Nanobody variants against Immunity protein 53

The target was Immunity protein 53: MTTEFWIEKGWGESVDNATIEDTNVAIEEIIKISKEHGTFWVGHNDKEYVLEIHKDLDLFLIYGENQDKKIQTKFVNWDECRHFLEMYFSKDFLGLKEQIKLKAFSNS

The starting nanobody, numbered sequentially along its chain: EVQLVESGGGLVQPGRSLTLSCAASGFIFRRNAMGWYRQAPGKQRELVAAIAFGSIYYADSVKGRFTISRDNAKNSIYLQMNSLRPEDTALYYCAKAFTLGLFYRGEEDYDYWGQGTQVTVSS

A model of the two together, with the target as the first chain:
Amino acid sequence: MTTEFWIEKGWGESVDNATIEDTNVAIEEIIKISKEHGTFWVGHNDKEYVLEIHKDLDLFLIYGENQDKKIQTKFVNWDECRHFLEMYFSKDFLGLKEQIKLKAFSNS
Amino acid sequence: EVQLVESGGGLVQPGRSLTLSCAASGFIFRRNAMGWYRQAPGKQRELVAAIAFGSIYYADSVKGRFTISRDNAKNSIYLQMNSLRPEDTALYYCAKAFTLGLFYRGEEDYDYWGQGTQVTVSS
Repeated sequence: MTTEFWIEKGWGESVDNATIEDTNVAIEEIIKISKEHGTFWVGHNDKEYVLEIHKDLDLFLIYGENQDKKIQTKFVNWDECRHFLEMYFSKDFLGLKEQIKLKAFSNS
Repeated sequence: EVQLVESGGGLVQPGRSLTLSCAASGFIFRRNAMGWYRQAPGKQRELVAAIAFGSIYYADSVKGRFTISRDNAKNSIYLQMNSLRPEDTALYYCAKAFTLGLFYRGEEDYDYWGQGTQVTVSS
């Protein structure tokens, strides 16, 4: 199956043609990985948006033509992380950006 | 095949500036972390600067003088080197990391390297 998405893992593994199910695998893996390597990224072959997801539950959305813009929030559990990932795989980048900003404001 | 081609090196006087460029091909550029390394004669290769999605690392010896930047449209990274010193004399390499998470740790996390471009700072 060919998809437009990819996953990069801080522990060295890459996933081409990624699906939402592959992110469930990444979450299972990151729970077991040391904090030093505990980040994975979800991206798109043709879009600049990248989700950066940390073992300590920080989430960043990276954007901009040169990927030099970044907004962040903290999620409370891996189910909330999965919700952000579902928005990403639906290519709802505007909604994703809004949700991250709204949650970051509520946490401050 | 991954290719990294550095350019912009040269001989300059102390206090002057140079811009190094690295043109990349053979991989999805905006998916990857990139770095600049340098090796002076008789020394180990050292990380100078690295970039991964708005996260930037500089070695302490170049902080405030060097700037790394990225142009996704041109598949290129740059190193602007200001206030050059004789100690900056080295062969400068462009490198591609195999992982985004440890792009600042050391050369063991970089899997592709360019041929290098010589920078010589001498009066």

All structures and effects on binding were predicted by computer rather than measured.

The first step changed binder Leu102, a CDR3 residue resting against the target's helical His37, to Val. Computed binding was essentially unchanged, and the starting design remained the current lead. The shorter valine made no consistent contact, suggesting that the leucine had contributed little.

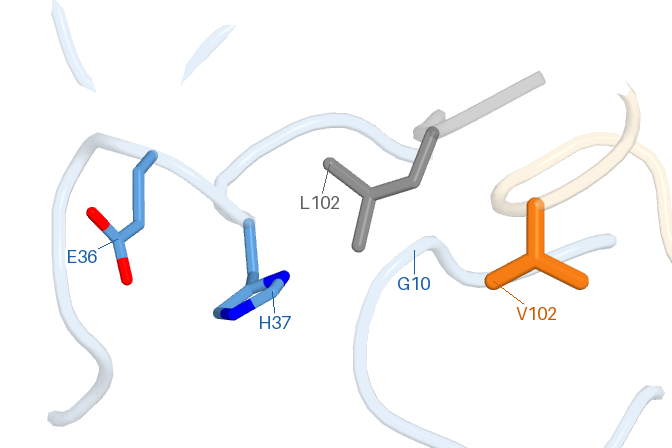
Leu102 to Val near target Gly10, Glu36 and His37, with the old side chain gray, the new one orange and target residues blue. Only one of the repeated predictions is pictured each time, with dashes for its possible hydrogen bonds; the text follows the consensus of the predictions, so the two can differ.

Next came Gly101 to Asn and Phe103 to Tyr, also in CDR3. The glycine had grazed target Trp41, while the phenylalanine had no regular partner. Predicted affinity increased, and this variant became the current lead. Asn101 hydrogen-bonded to the backbone of target Glu36, Tyr103 brushed the same residue, and binder Tyr104 gained packing and a hydrogen bond with target His37. The loop seemed to fit the helix better, though neither mutation could be credited alone.

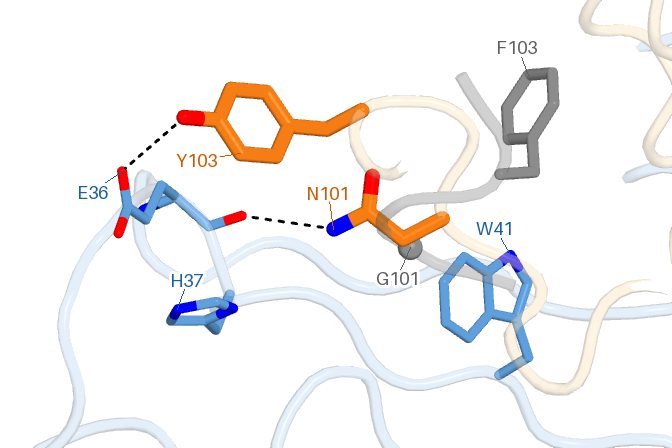
Gly101 to Asn and Phe103 to Tyr, with target Glu36, His37 and Trp41.

Arg31 to Val in CDR1 was paired with Phe53 to Met in CDR2. The arginine had lain against target Trp6 and formed salt bridges with Glu8 and Asp16; the phenylalanine had nestled among target Trp41, Val50, Ile62 and Gln67. Computed binding went down sharply, and the pair was dropped. No reliable bound arrangement emerged, plausibly because charge pairing and aromatic packing were removed together.

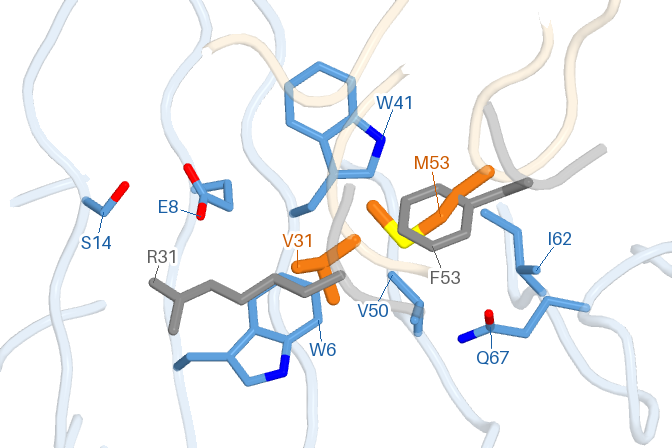
Arg31 to Val and Phe53 to Met, overlaid on the earlier pose near target Trp6, Glu8, Trp41 and Val50.

Asn101 to Phe and Tyr104 to Leu replaced the binder's hydrogen-bond partners for target Glu36 and His37. The modelled interaction got weaker, so neither was kept. Phe101 lay against target Lys9, Gly10 and Trp41, while Leu104 had no lasting contact. Binder Tyr103 took over at His37, and binder Ile28 met target Asn45. The added packing apparently did not make up for the original polar contacts.

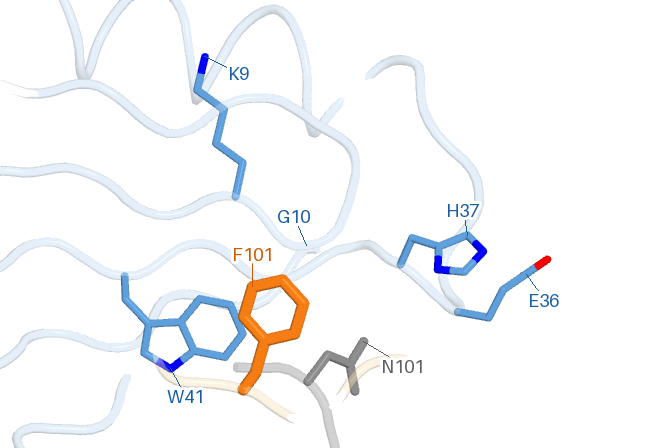
Asn101 to Phe among target Lys9, Gly10, Glu36, His37 and Trp41.

The following step combined Phe53 to Trp, at the target's hydrophobic patch around Val50, with Leu100 to Met, where the leucine had leaned on target Glu8 and Trp41. This was computed to be unfavorable and was set aside. Trp53 kept the old partners and added target Trp6, but Met100 only skimmed Trp41. Binder Asn101 traded its hydrogen bond for contact with Trp41, while binder Ile28 and Arg70 reached target Asn45 and Asn66, respectively. A less well seated CDR3 may have outweighed those gains.

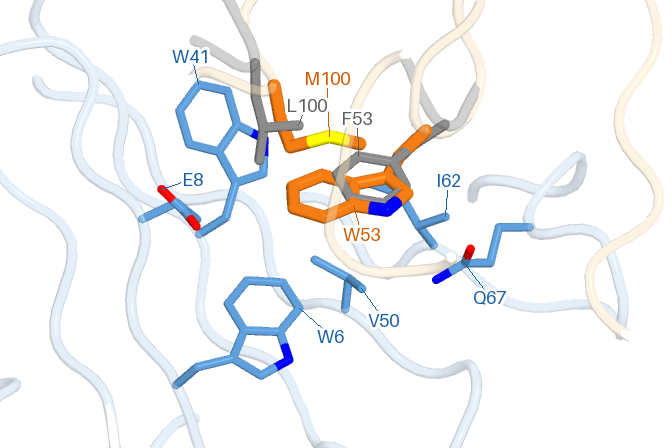
Phe53 to Trp and Leu100 to Met, with target Trp6, Glu8, Trp41 and Val50.

Arg30 to Gln was tried with Arg31 to Phe. Arg30 had hydrogen-bonded to the backbone of target Asn45 and Asp46, next to the salt-bridging Arg31. Predicted affinity decreased greatly, and the current lead stood. The binder could not be placed with confidence, perhaps because two positive charges had been removed opposite an acidic surface.

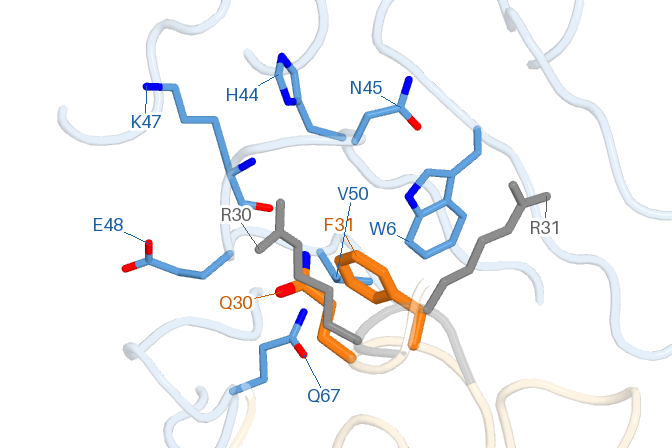
Arg30 to Gln and Arg31 to Phe, overlaid on the earlier pose near target Trp6, Asn45 and Gln67.

Phe53 to Glu and Asn101 to Lys put charges where the binder had met the target's hydrophobic patch and Glu36 backbone. The modelled interaction became far weaker, and both were discarded. The binding geometry was uncertain, but burying a carboxylate among nonpolar side chains is generally costly, and lysine may not have reproduced the asparagine's hydrogen bond.

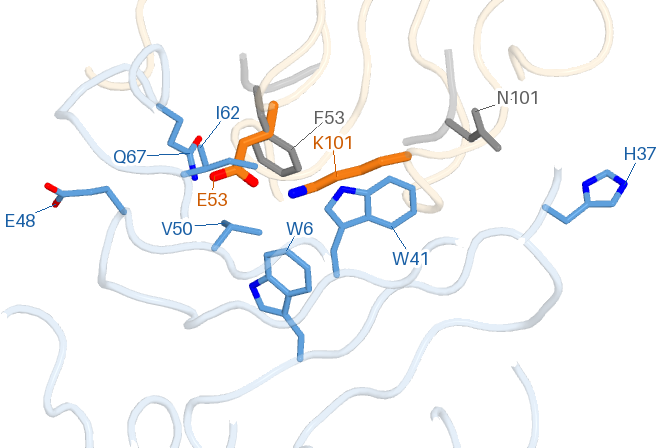
Phe53 to Glu and Asn101 to Lys, overlaid on the earlier pose near target His37, Trp41, Val50 and Ile62.

Met34 to Leu altered a CDR1 residue with no sustained target contact. Computed binding held level, and the mutation was not retained. Leucine likewise stayed out of the interface, which probably explains the indifference, although binder Tyr103 settled more closely on target Glu36.

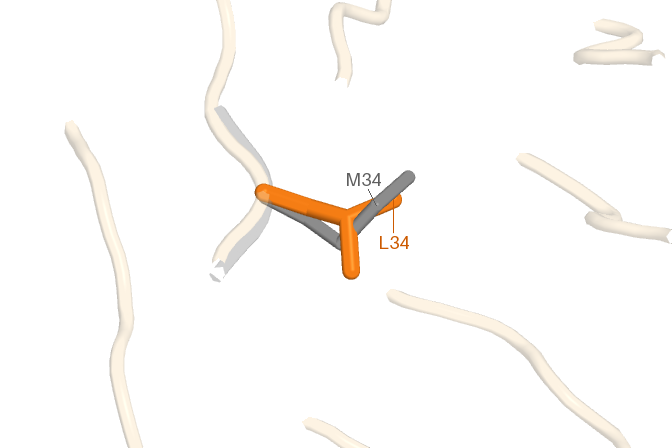
Met34 to Leu, with no target residue near enough to draw.

Arg31 to Tyr and Tyr104 to Leu exchanged the binder's partner for target Glu8 and Asp16 and its partner for His37. The combination was computed to be strongly unfavorable and was abandoned. It gave no dependable pose; a likely factor is that tyrosine can donate a hydrogen bond but offers the acids no positive charge.

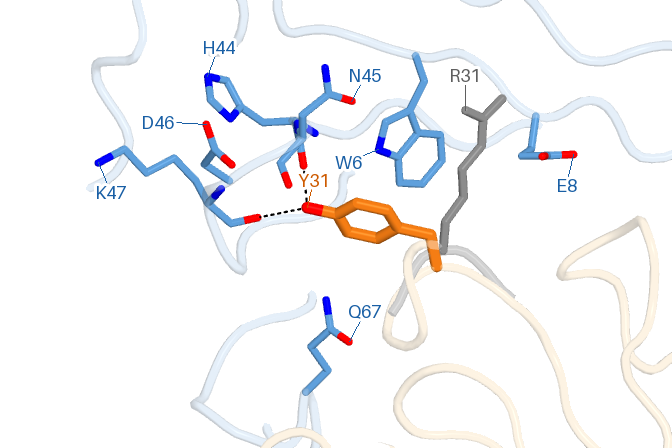
Arg31 to Tyr near target Trp6, Glu8, Asn45 and Asp46.

Another step made Arg30 to Lys, beside target Asn45 and Asp46, and Gly54 to Ala, where the glycine had shared a backbone hydrogen bond with target Gln67. Computed binding went up, and both mutations entered the current lead. Lys30 kept hydrogen bonds to Asp46 and Gln67 but lost the one to Asn45. Ala54 preserved its backbone bond and added packing against target Asp68 and Lys70. The extra methyl may have filled spare room, though its effect was not separated from the lysine's.

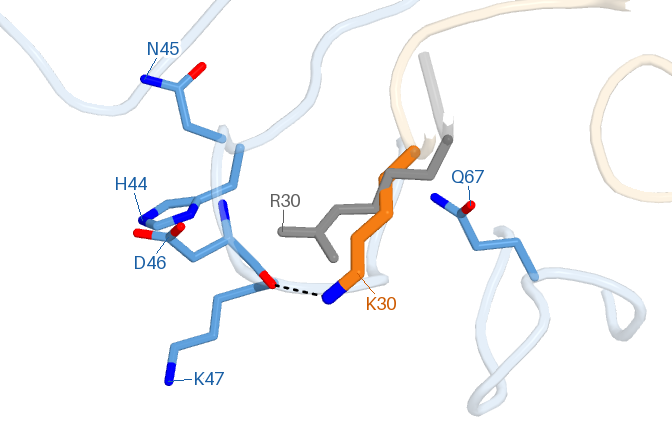
Arg30 to Lys beside target Asn45, Asp46 and Gln67.

Arg31 to Leu then accompanied Tyr103 to Arg. The arginine had engaged target Trp6, Glu8 and Asp16, and the tyrosine had rested on target Glu36. Predicted affinity fell steeply, leaving the current lead in place. No trustworthy contacts could be read, but a new positive charge in CDR3 apparently could not stand in for the one removed from CDR1.

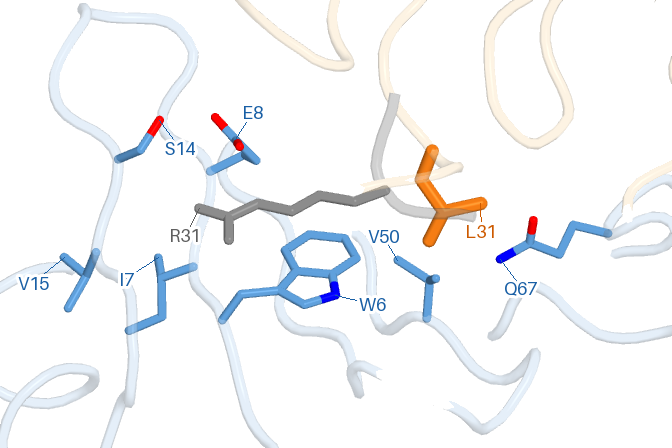
Arg31 to Leu, overlaid on the earlier pose near target Trp6, Glu8 and Ser14.

Ser55 to Glu was combined with Tyr104 to Leu. The serine had lightly touched target Lys70, while the tyrosine had packed and hydrogen-bonded with target His37. The modelled interaction stayed about as strong, and the pair was not adopted. Glu55 formed a salt bridge with Lys70, whereas Leu104 scarcely reached His37. A gain may have offset a loss, or both may have mattered little.

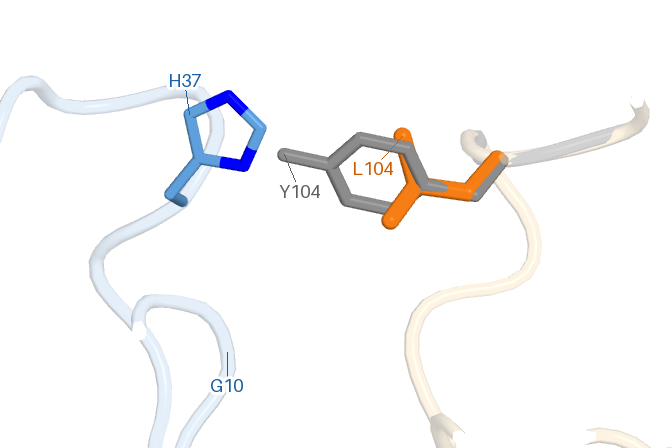
Tyr104 to Leu with target Gly10 and His37.

Arg31 to Trp and Ala54 to Asn changed the binder residues facing target Trp6, Glu8 and Asp16 on one side and target Gln67, Asp68 and Lys70 on the other. Computed binding dropped a long way, and neither was carried forward. Without a credible pose the cause was unclear, although the missing arginine charge was again a candidate.

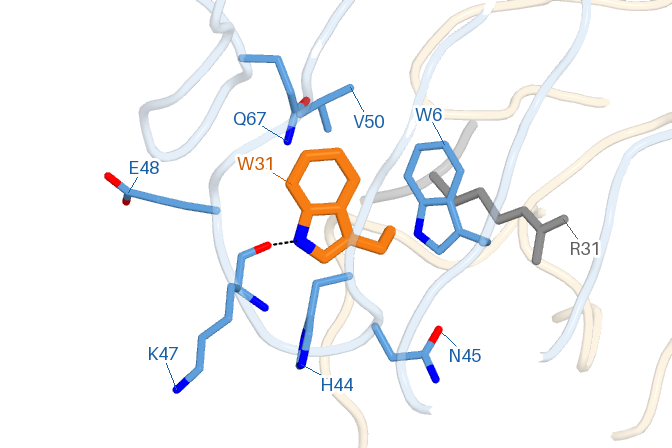
Arg31 to Trp near target Trp6, Asn45, Val50 and Gln67.

Ala54 to Thr was tested alone, at the same contact with target Gln67, Asp68 and Lys70. The modelled interaction got stronger, making this the current lead. Thr54 lay along target Asp68, Lys69 and Lys70, though the backbone hydrogen bond to Gln67 was gone. Broader packing by the small, branched side chain probably more than repaid that loss.

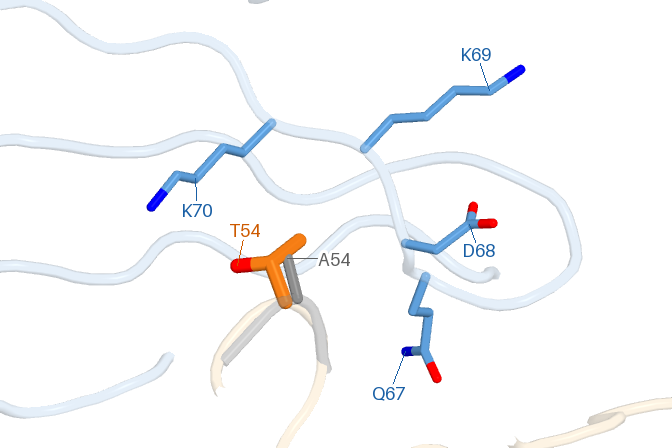
Ala54 to Thr against target Gln67, Asp68, Lys69 and Lys70.

Arg31 to Met and Thr54 to Gln placed flexible, neutral side chains where the binder had paired with target Glu8 and Asp16 and packed along Asp68 to Lys70. There was a large decrease in predicted affinity, and both were rejected. The complex had no well-defined arrangement. Methionine mimics arginine's aliphatic stem without its charge, and glutamine may also have been too long for its site.

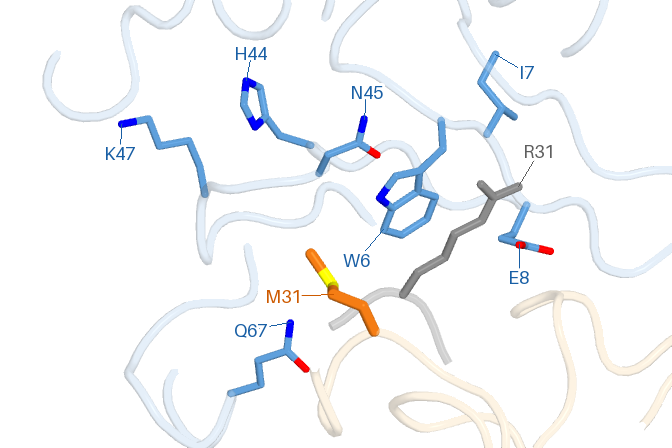
Arg31 to Met near target Trp6, Glu8, Asn45 and Gln67.

Leu100 to Thr was paired with Tyr103 to Phe. The leucine had pressed against target Glu8 and Trp41, and the tyrosine had just grazed target Glu36. Computed binding went down markedly, so the current lead was kept. Both replacements retained those partners, and binder Asn101 added contact with Trp41, so the contacts did not explain the result. Reduced hydrophobic burial or the missing tyrosine hydroxyl might have contributed.

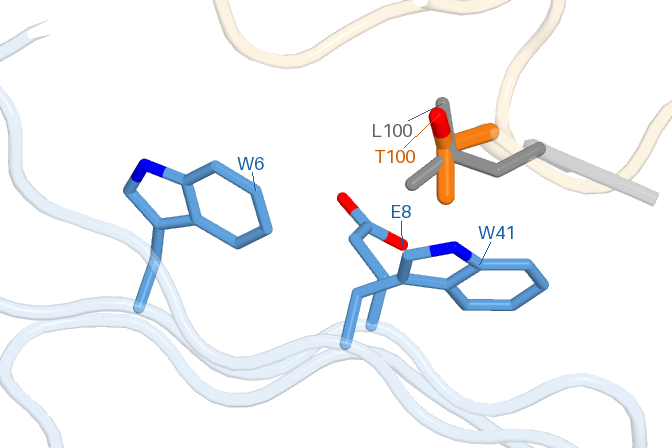
Leu100 to Thr with target Trp6, Glu8 and Trp41.

The best design overall carried Arg30 to Lys, Gly54 to Thr, Gly101 to Asn and Phe103 to Tyr. Its interface was modelled with confidence, and its predicted binding was far stronger than the starting design's.

Its sequence was: EVQLVESGGGLVQPGRSLTLSCAASGFIFKRNAMGWYRQAPGKQRELVAAIAFTSIYYADSVKGRFTISRDNAKNSIYLQMNSLRPEDTALYYCAKAFTLNLYYRGEEDYDYWGQGTQVTVSS

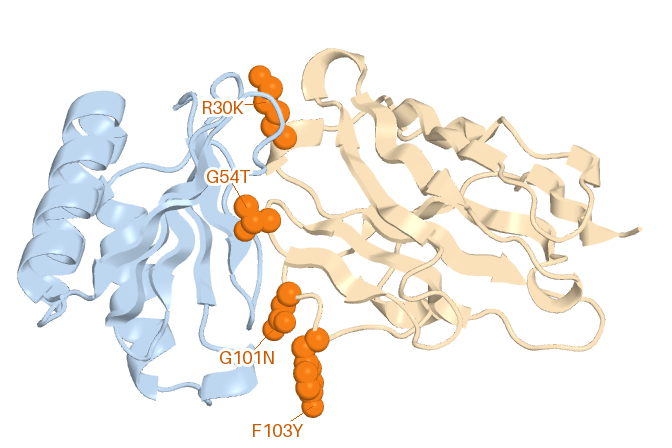
The whole final complex, with the target pale blue, the binder pale orange and side chains that differ from the start as orange spheres.

Taken together, the predictions favored arginine at binder position 31, against target Trp6, Glu8 and Asp16. Every variant lacking it fared far worse, although each carried a second mutation. They also favored binder Phe53 on the target's Trp41, Val50 and Ile62 patch, and binder Leu100 on target Glu8 and Trp41, again judging from paired mutations. The clearest single preference was threonine over alanine at binder position 54, along target Asp68 to Lys70.

At the target's helix, the favored binder combination was Asn101 with Tyr103, with hydrogen bonds running from Asn101 to the Glu36 backbone and from binder Tyr104 to His37. Lysine suited binder position 30 beside target Asp46, and framework Asn72, never varied, hydrogen-bonded to the target's Glu65 to Gln67 loop. The predictions argued against combinations that neutralized position 31, put charge or extra bulk at 53 or 101, or replaced the leucine at 100, even when new contacts appeared elsewhere.